# Engineering a nanobody against a conserved domain protein from Enterobacterales

The target was a conserved domain protein from Enterobacterales, and the sequence used may represent a single domain. Its binding site was largely helical, with contributions from loops and strands.

Target sequence: MKLIYCKFFKKKMPQLESQPFPGKLGKRIFYEISKEAWNFWIVQQTILINEKNIDVSSKENREFLMKKMEDFFFLK

Starting nanobody: EVQLVESGGGVVQPGGSLRLSCAASGFTISSANMYWYRQAAGIERELIASISDFGIIYYVDSVKGRFTISRDNSENTMYLQMNSLRAEDTGLYYCAALRNPDSTSPFPTDVVYWGQGTLVTVSS

Predicted structure:
């Protein structure tokens, strides 16, 4: 298990086993965001989905969630 | 079917202690990442503590040294020991489970489960 510097938790932590989704954001997350930070976002995402009644089958809603993910990991 | 049931909430004076339980059924807690969240009035639900499937524990700063997360795999139950309670700790406490923490889908909402919450009131 390779350690990386996790930008979310600001310390060295285990890396994800693979890139979580294709594209530039997925690649950035793979190299800069730890497995634990990724898992934390997955749980946080369900709060958004349930509280705002988001239908993830909608492309518009998936794009909204992707923007929220990027903000969660990197906007500080 | 997966269920998480919290218990152990109640009314306690400042400086007091409570132990919350999160009993899991339908999966083995040692294979999941487990979380405690709380929600105070007017505030979004926030993480306070977590324990990963391989034992990494995290606390937010406001509870470090006062709260202890643990799990008992033989009882399939996670605990939160809360000591030196303060009025600011008042809120509804939820447990959550992330099953299959190796998921790589950006929208894997069918692997996250929530309990219904247990109320903790700290009042003088």
């Amino acid at each position: 298990m390779k350690l990386i510097y996790c930008k979310f938790f600001k310390k060295k932590m285990p890396q994800l086993e693979s890139q979580p989704f294709p594209g530039k954001l997925g690649k950035r997350i793979f190299y800069e965001i730890s497995k634990e930070a990724w898992n934390f976002w997955i749980v946080q995402q369900t709060i958004l989905i349930n509280e705002k009644n988001i239908d993830v089958s909608s492309k518009e809603n998936r794009e909204f969630l992707m923007k929220k993910m990027e903000d969660f990991f990197f906007l500080k | 079917e997966v269920q998480l049931v919290e218990s152990g909430g109640g009314v306690v004076q400042p400086g007091g202690s409570l132990r919350l339980s999160c009993a899991a059924s339908g999966f083995t807690i040692s294979s999941a990442n487990m979380y405690w969240y709380r929600q105070a009035a007017g505030i979004e639900r926030e993480l306070i503590a977590s324990i990963s499937d391989f034992g990494i524990i995290y606390y937010v700063d406001s509870v470090k040294g006062r709260f202890t997360i643990s799990r008992d795999n033989s009882e399939n139950t996670m605990y939160l020991q809360m000591n030196s309670l303060r009025a600011e700790d008042t809120g509804l406490y939820y447990c959550a489970a992330l099953r299959n923490p190796d998921s790589t889908s950006p929208f894997p909402t069918d692997v996250v489960y929530w309990g219904q919450g247990t109320l903790v009131t700290v009042s003088s």

All structures and changes in binding were predicted by computation, and none was checked experimentally. Residues are numbered sequentially along each chain, not by an antibody scheme, and CDR1 to CDR3 are the nanobody's variable loops. Each mutant was made from, and compared with, the best design so far, called the parent sequence.

Mutant 1. With Y58I and L98S, predicted binding got worse. In the parent, Y58 of CDR2 rested against target F9, and L98 of CDR3 against target N39. Smaller side chains may have loosened these contacts, but the mutant could not be placed reliably on the target.

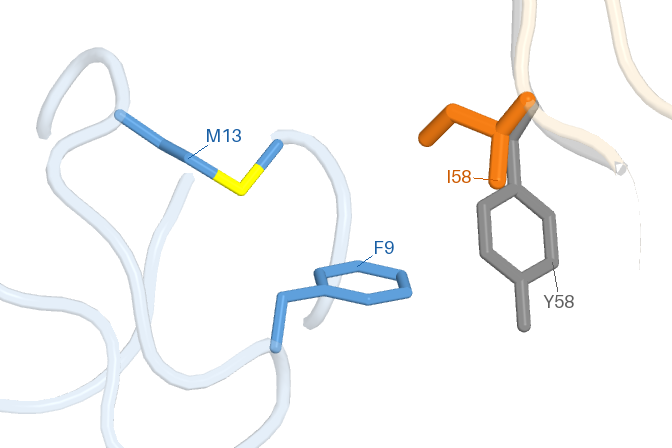
Y58I, overlaid on the parent's pose near target F9 and M13, with the old side chain gray, the new one orange and target residues blue. The close-ups each come from a single predicted structure, whose polar contacts are dashed; some don't hold up in repeat predictions, and the text doesn't count them.

Mutant 2. N33S and F54D were predicted to enhance affinity. In CDR2, F54 had only grazed target K35 and E36, whereas D54 formed a salt bridge with that lysine, as did its neighbor D53. Nanobody I56 also settled against target E36. Position 33 of CDR1 stayed marginal to the interface, so charge pairing was the likelier cause, although neither mutation was tested alone. Both were carried forward.

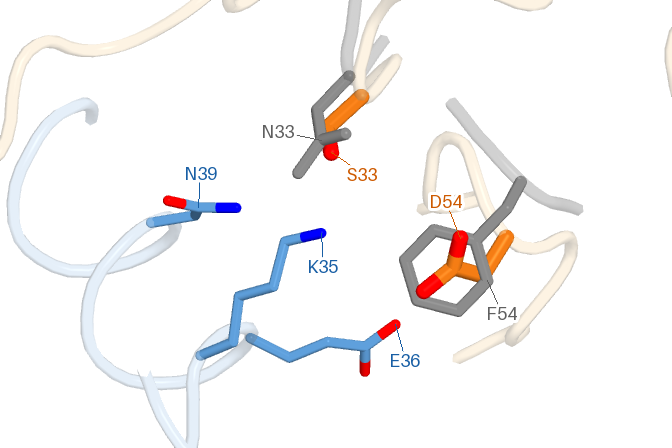
F54D and N33S with target K35, E36 and N39.

Mutant 3. Once Y35R and S103I were made, the modelled interaction was severely undermined. Y35 of CDR1 had lain against target V43, while S103 of CDR3 only skimmed a target loop. No dependable complex emerged, but placing a charged arginine beside a nonpolar valine was a plausible cost.

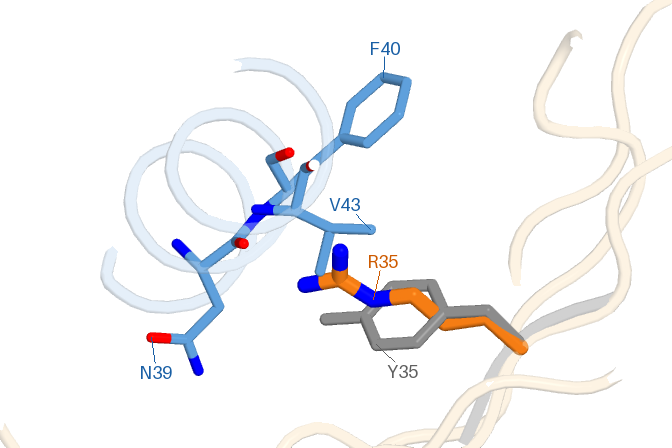
Y35R, overlaid on the parent's pose near target N39, F40 and V43.

Mutant 4. For L98H, S103V and P106D, the prediction was that binding deteriorated sharply. Nanobody L98 had contacted target N39, and P106 of CDR3 had nestled against target F21 and M66, its backbone hydrogen-bonded to target Q45. Burying aspartate among nonpolar residues is generally costly, but without a trustworthy model this remained conjecture.

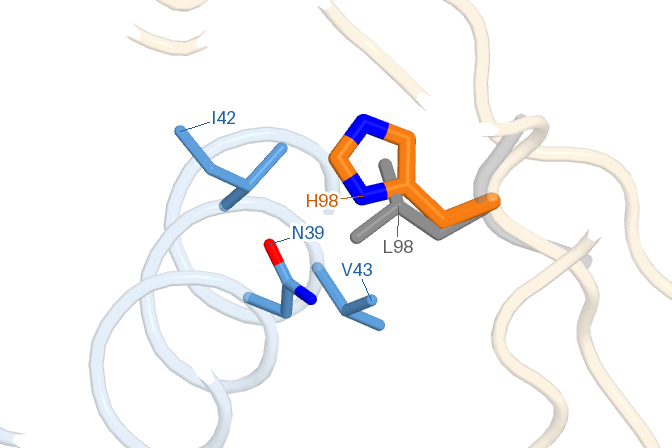
L98H with target N39, I42 and V43.

Mutant 5. Swapped into the parent sequence, P106L, P108A and D110P greatly impaired predicted binding. L106 kept the packing against target F21 and M66 and reached target M69, but lost the backbone hydrogen bond to target Q45. The contact with target I42 passed from position 108 to P110. Because proline restricts the backbone, removing two and adding another may have reshaped CDR3 unfavorably.

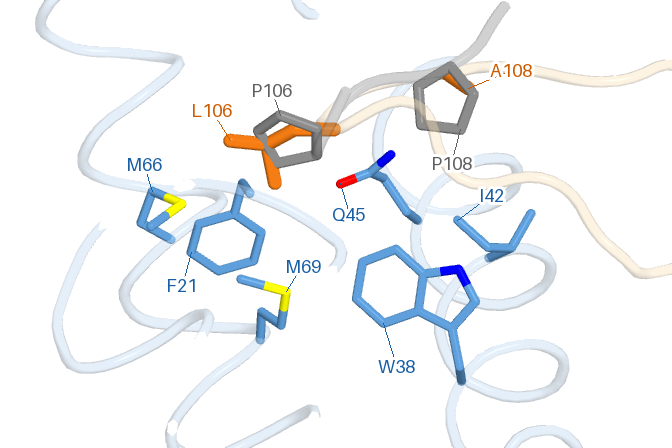
P106L and P108A with target F21, I42, Q45, M66 and M69.

Mutant 6. With Y58F and S103V, predicted binding stayed about where it was. F58 met target F9 as tyrosine had, suggesting that the hydroxyl mattered little, and V103 found no lasting partner in this model. The mutations were not retained.

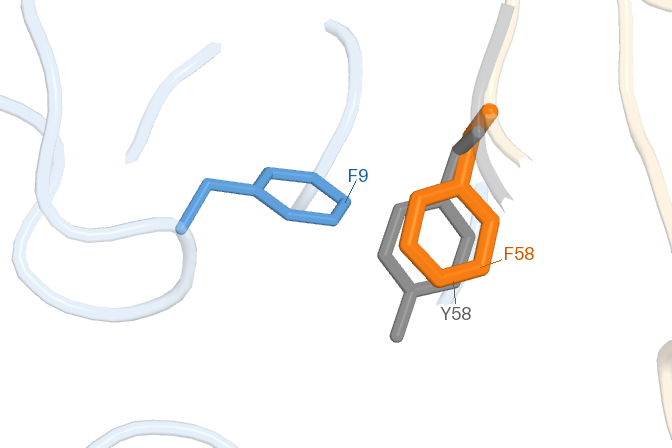
Y58F with target F9.

Mutant 7. D53E and V112H were predicted to reduce affinity greatly. Nanobody D53 had paired with target K35, and V112 of CDR3 had fitted against target V43 and T46. Glutamate kept the charge, whereas histidine brought bulk and polarity to the helix surface. That made V112H the likelier cause, though the mutant's placement was too uncertain to tell.

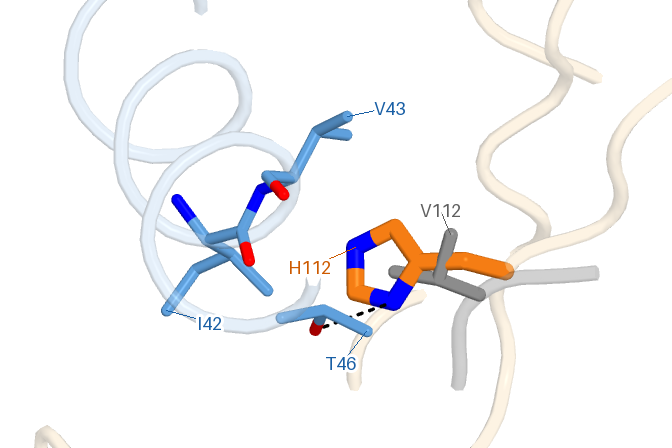
V112H with target I42, V43 and T46.

Mutant 8. Once S105W and P106I were made, the computed interaction was weakened. I106 kept the proline's contacts and added target W38, while the bulky W105 only brushed the target. In CDR2, I56 lost its contact with target E36, and D54 lay near that like-charged residue. These shifts or the poorly packed tryptophan may have outweighed the added contact.

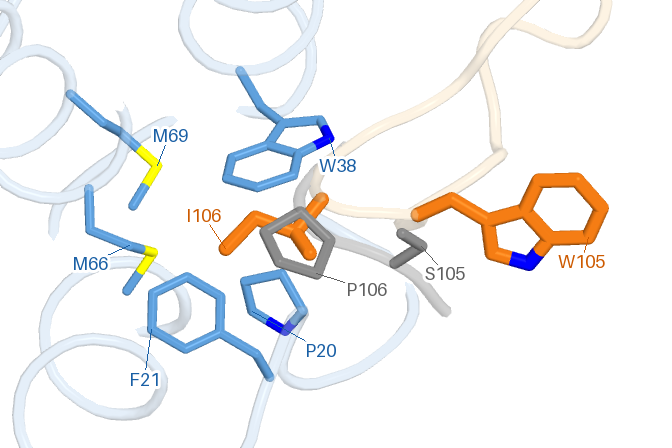
P106I and S105W with target P20, F21, W38 and M66.

Mutant 9. Introduced into the parent sequence, S50I and S105D boosted predicted binding. S50 of CDR2 had lacked a stable partner, but I50 reached target F40, and D105 remained as peripheral as the serine. The new hydrophobic contact probably explained the gain, which came even though nanobody D53 and D54 lay near the negative charge of target E36. Both mutations joined the parent sequence.

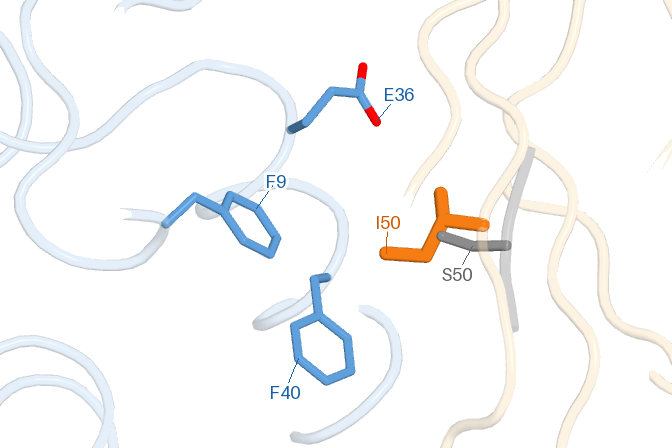
S50I with target F9, E36 and F40.

Mutant 10. With S52Y and F107L, predicted binding got much worse. S52 of CDR2 had sat against target E36, and F107 of CDR3 against target R62, L65 and M66. Tyrosine may have crowded the first site, or leucine underfilled the second, but no reliable structure was obtained to distinguish these possibilities.

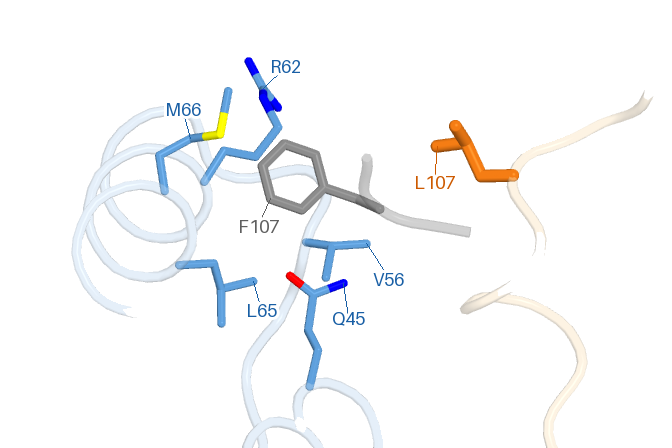
F107L, overlaid on the parent's pose near target R62, L65 and M66.

Mutant 11. S103V, P106I and F107Y were predicted to enhance affinity. V103 packed against target L16, P20 and W38, which serine had only skimmed. I106 added target W38 while keeping its backbone hydrogen bond. Y107 gave up target M66, gained target Q45 and V56, and hydrogen-bonded to the backbone of target R62. S103V and P106I had each appeared in mutants that did not improve, so the benefit may have come from the tyrosine or from the combination. All three were carried forward.

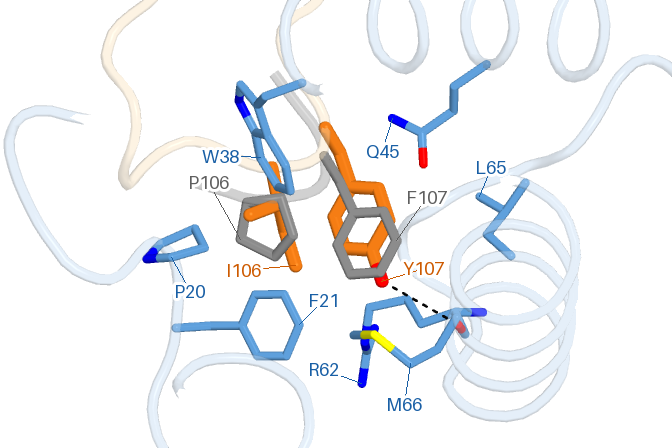
P106I and F107Y with target F21, W38, Q45, R62 and L65.

Mutant 12. Once L98N and Y107E were made, the modelled interaction was badly undermined. N98 still met target N39, but E107 held none of the tyrosine's contacts, and nanobody V103 slipped from target L16 and P20. Glutamate apparently could not replace an aromatic ring whose packing may also have steadied the rest of CDR3.

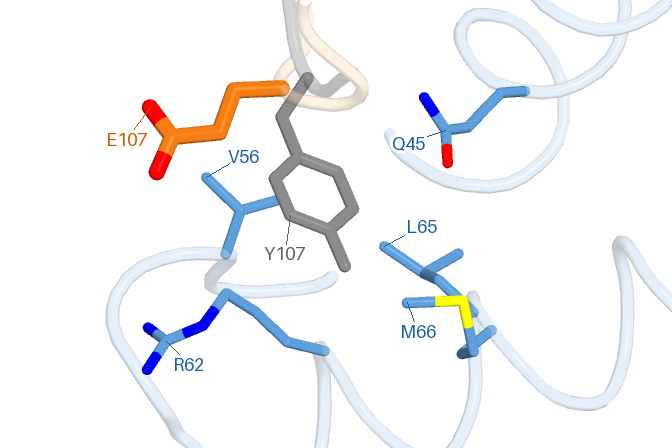
Y107E with target Q45, V56, R62 and L65.

Mutant 13. For S52H and Y107D, the prediction was that binding deteriorated greatly. H52 still touched target E36, but D107 retained only target V56. Nanobody D54 lost its salt bridge, and V103 again left target L16 and P20. The resemblance to mutant 12 suggested that an acid suited position 107 poorly, despite the nearby positive charge of target R62.

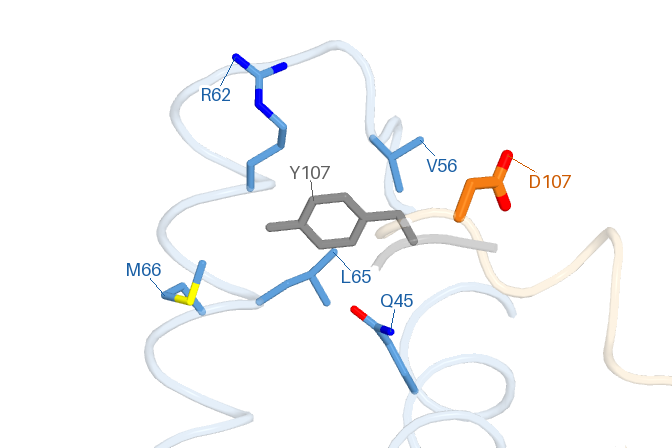
Y107D with target Q45, V56, R62 and L65.

Mutant 14. Swapped into the parent sequence, D54W and T104W impaired predicted binding. W54 spread over target P14, K35 and E36, but the salt bridges from nanobody positions 53 and 54 both disappeared. W104, like the threonine before it, hardly reached the target. Extra packing seemed a poor exchange for pairing with the lysine.

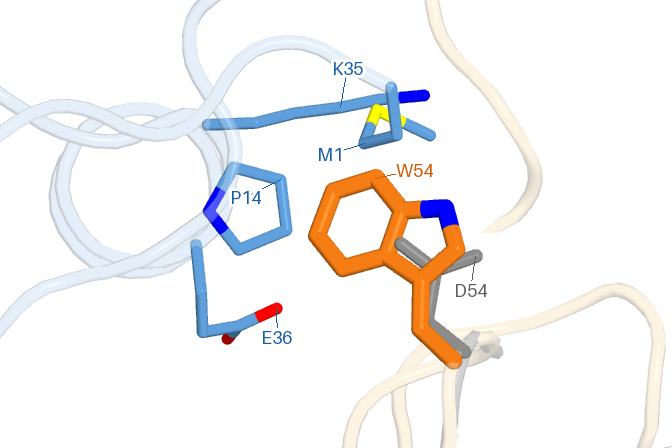
D54W with target P14, K35 and E36.

Mutant 15. With Y35F, I50D and D54E, predicted binding got far worse. The original residues had engaged target V43, F40 and K35, respectively, and the mutant yielded no credible binding geometry. I50D was the most drastic substitution, putting a charge where isoleucine had met an aromatic ring, but the two conservative mutations could also have contributed.

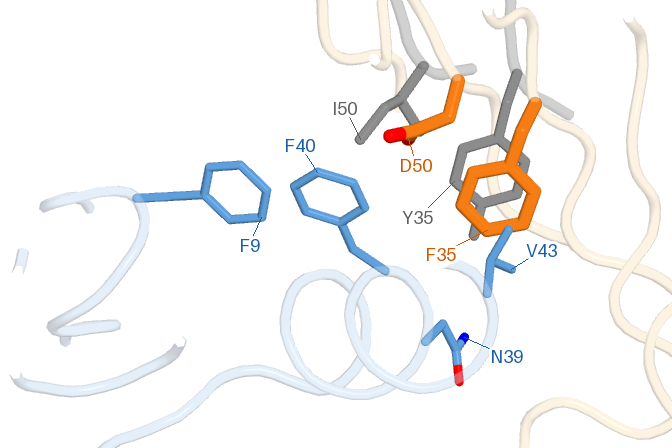
Y35F and I50D with target F9, N39, F40 and V43.

Mutant 16. V103S, I106L and P108A were predicted to reduce affinity. L106 preserved the isoleucine's contacts, but S103 let go of target L16, P20 and W38, and A108 no longer covered target I42. Nanobody Y107 also lost its hydrogen bond. New packing of nanobody T109 against target T46 and I49 apparently did not compensate.

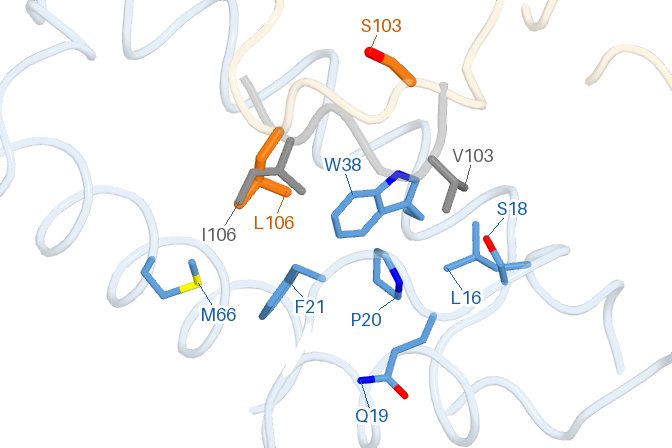
I106L and V103S with target L16, P20, F21 and W38.

Mutant 17. Once the reversions I50S and I106P were made, the computed interaction was weakened. S50 still touched target F40, though serine offers less nonpolar surface. P106 lost target W38, while nanobody V103 and Y107 lost target P20 and Q45, respectively. This was consistent with the CDR3 residues supporting one another, although the two reversions were not separated.

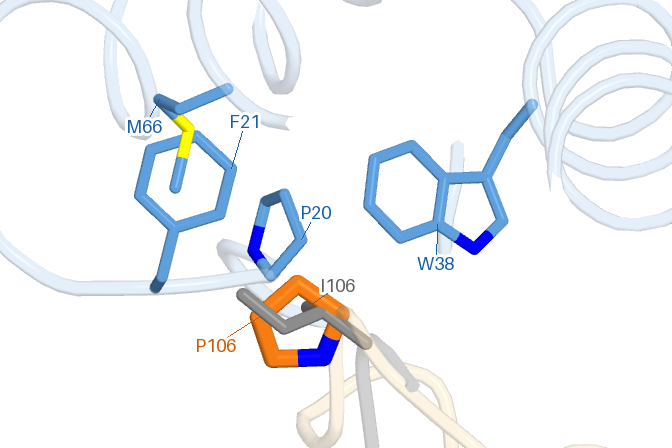
I106P with target P20, F21, W38 and M66.

The best design overall was mutant 11, which carried N33S, S50I, F54D, S103V, S105D, P106I and F107Y. It was predicted to bind far better than the starting nanobody, and its interface was modelled with confidence.

Final nanobody: EVQLVESGGGVVQPGGSLRLSCAASGFTISSASMYWYRQAAGIERELIAIISDDGIIYYVDSVKGRFTISRDNSENTMYLQMNSLRAEDTGLYYCAALRNPDVTDIYPTDVVYWGQGTLVTVSS

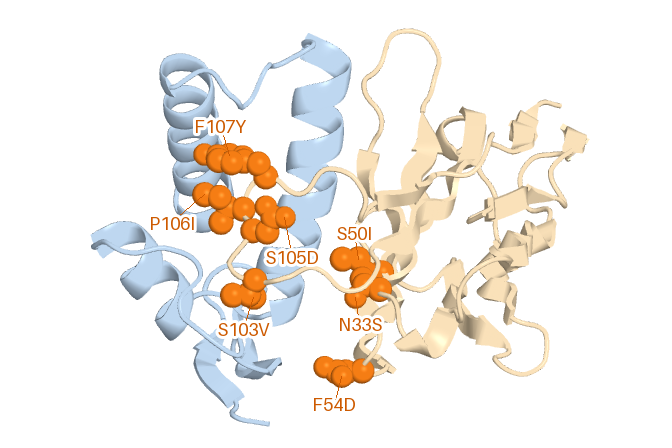
The final complex, with the target pale blue, the nanobody pale orange and side chains that differ from the start as orange spheres.

The predictions favored a largely hydrophobic interface built around a target helix. Nanobody Y35 and V112, with framework residues Y37 and W114, gathered around target V43, and Y37 also hydrogen-bonded to target Q44. Nanobody L47 and I50 covered target F40, and an aromatic ring at position 58 met target F9. Charge was favored where it had a partner, with aspartates at nanobody positions 53 and 54 pairing with target K35.

In CDR3, the favored combination was valine at 103 and isoleucine at 106, reaching target W38 and the nearby loop, with the backbone of 106 hydrogen-bonded to target Q45. It also included tyrosine at 107, against target V56, R62 and L65, and proline at 108, against target I42.

The predictions disfavored mutants with charged residues at nanobody packing positions 35, 50, 106 or 107, bulkier residues at 52 or 112, or alanine in place of P108. Because every mutant carried more than one mutation, these preferences were inferred from combinations and were not established for any residue alone.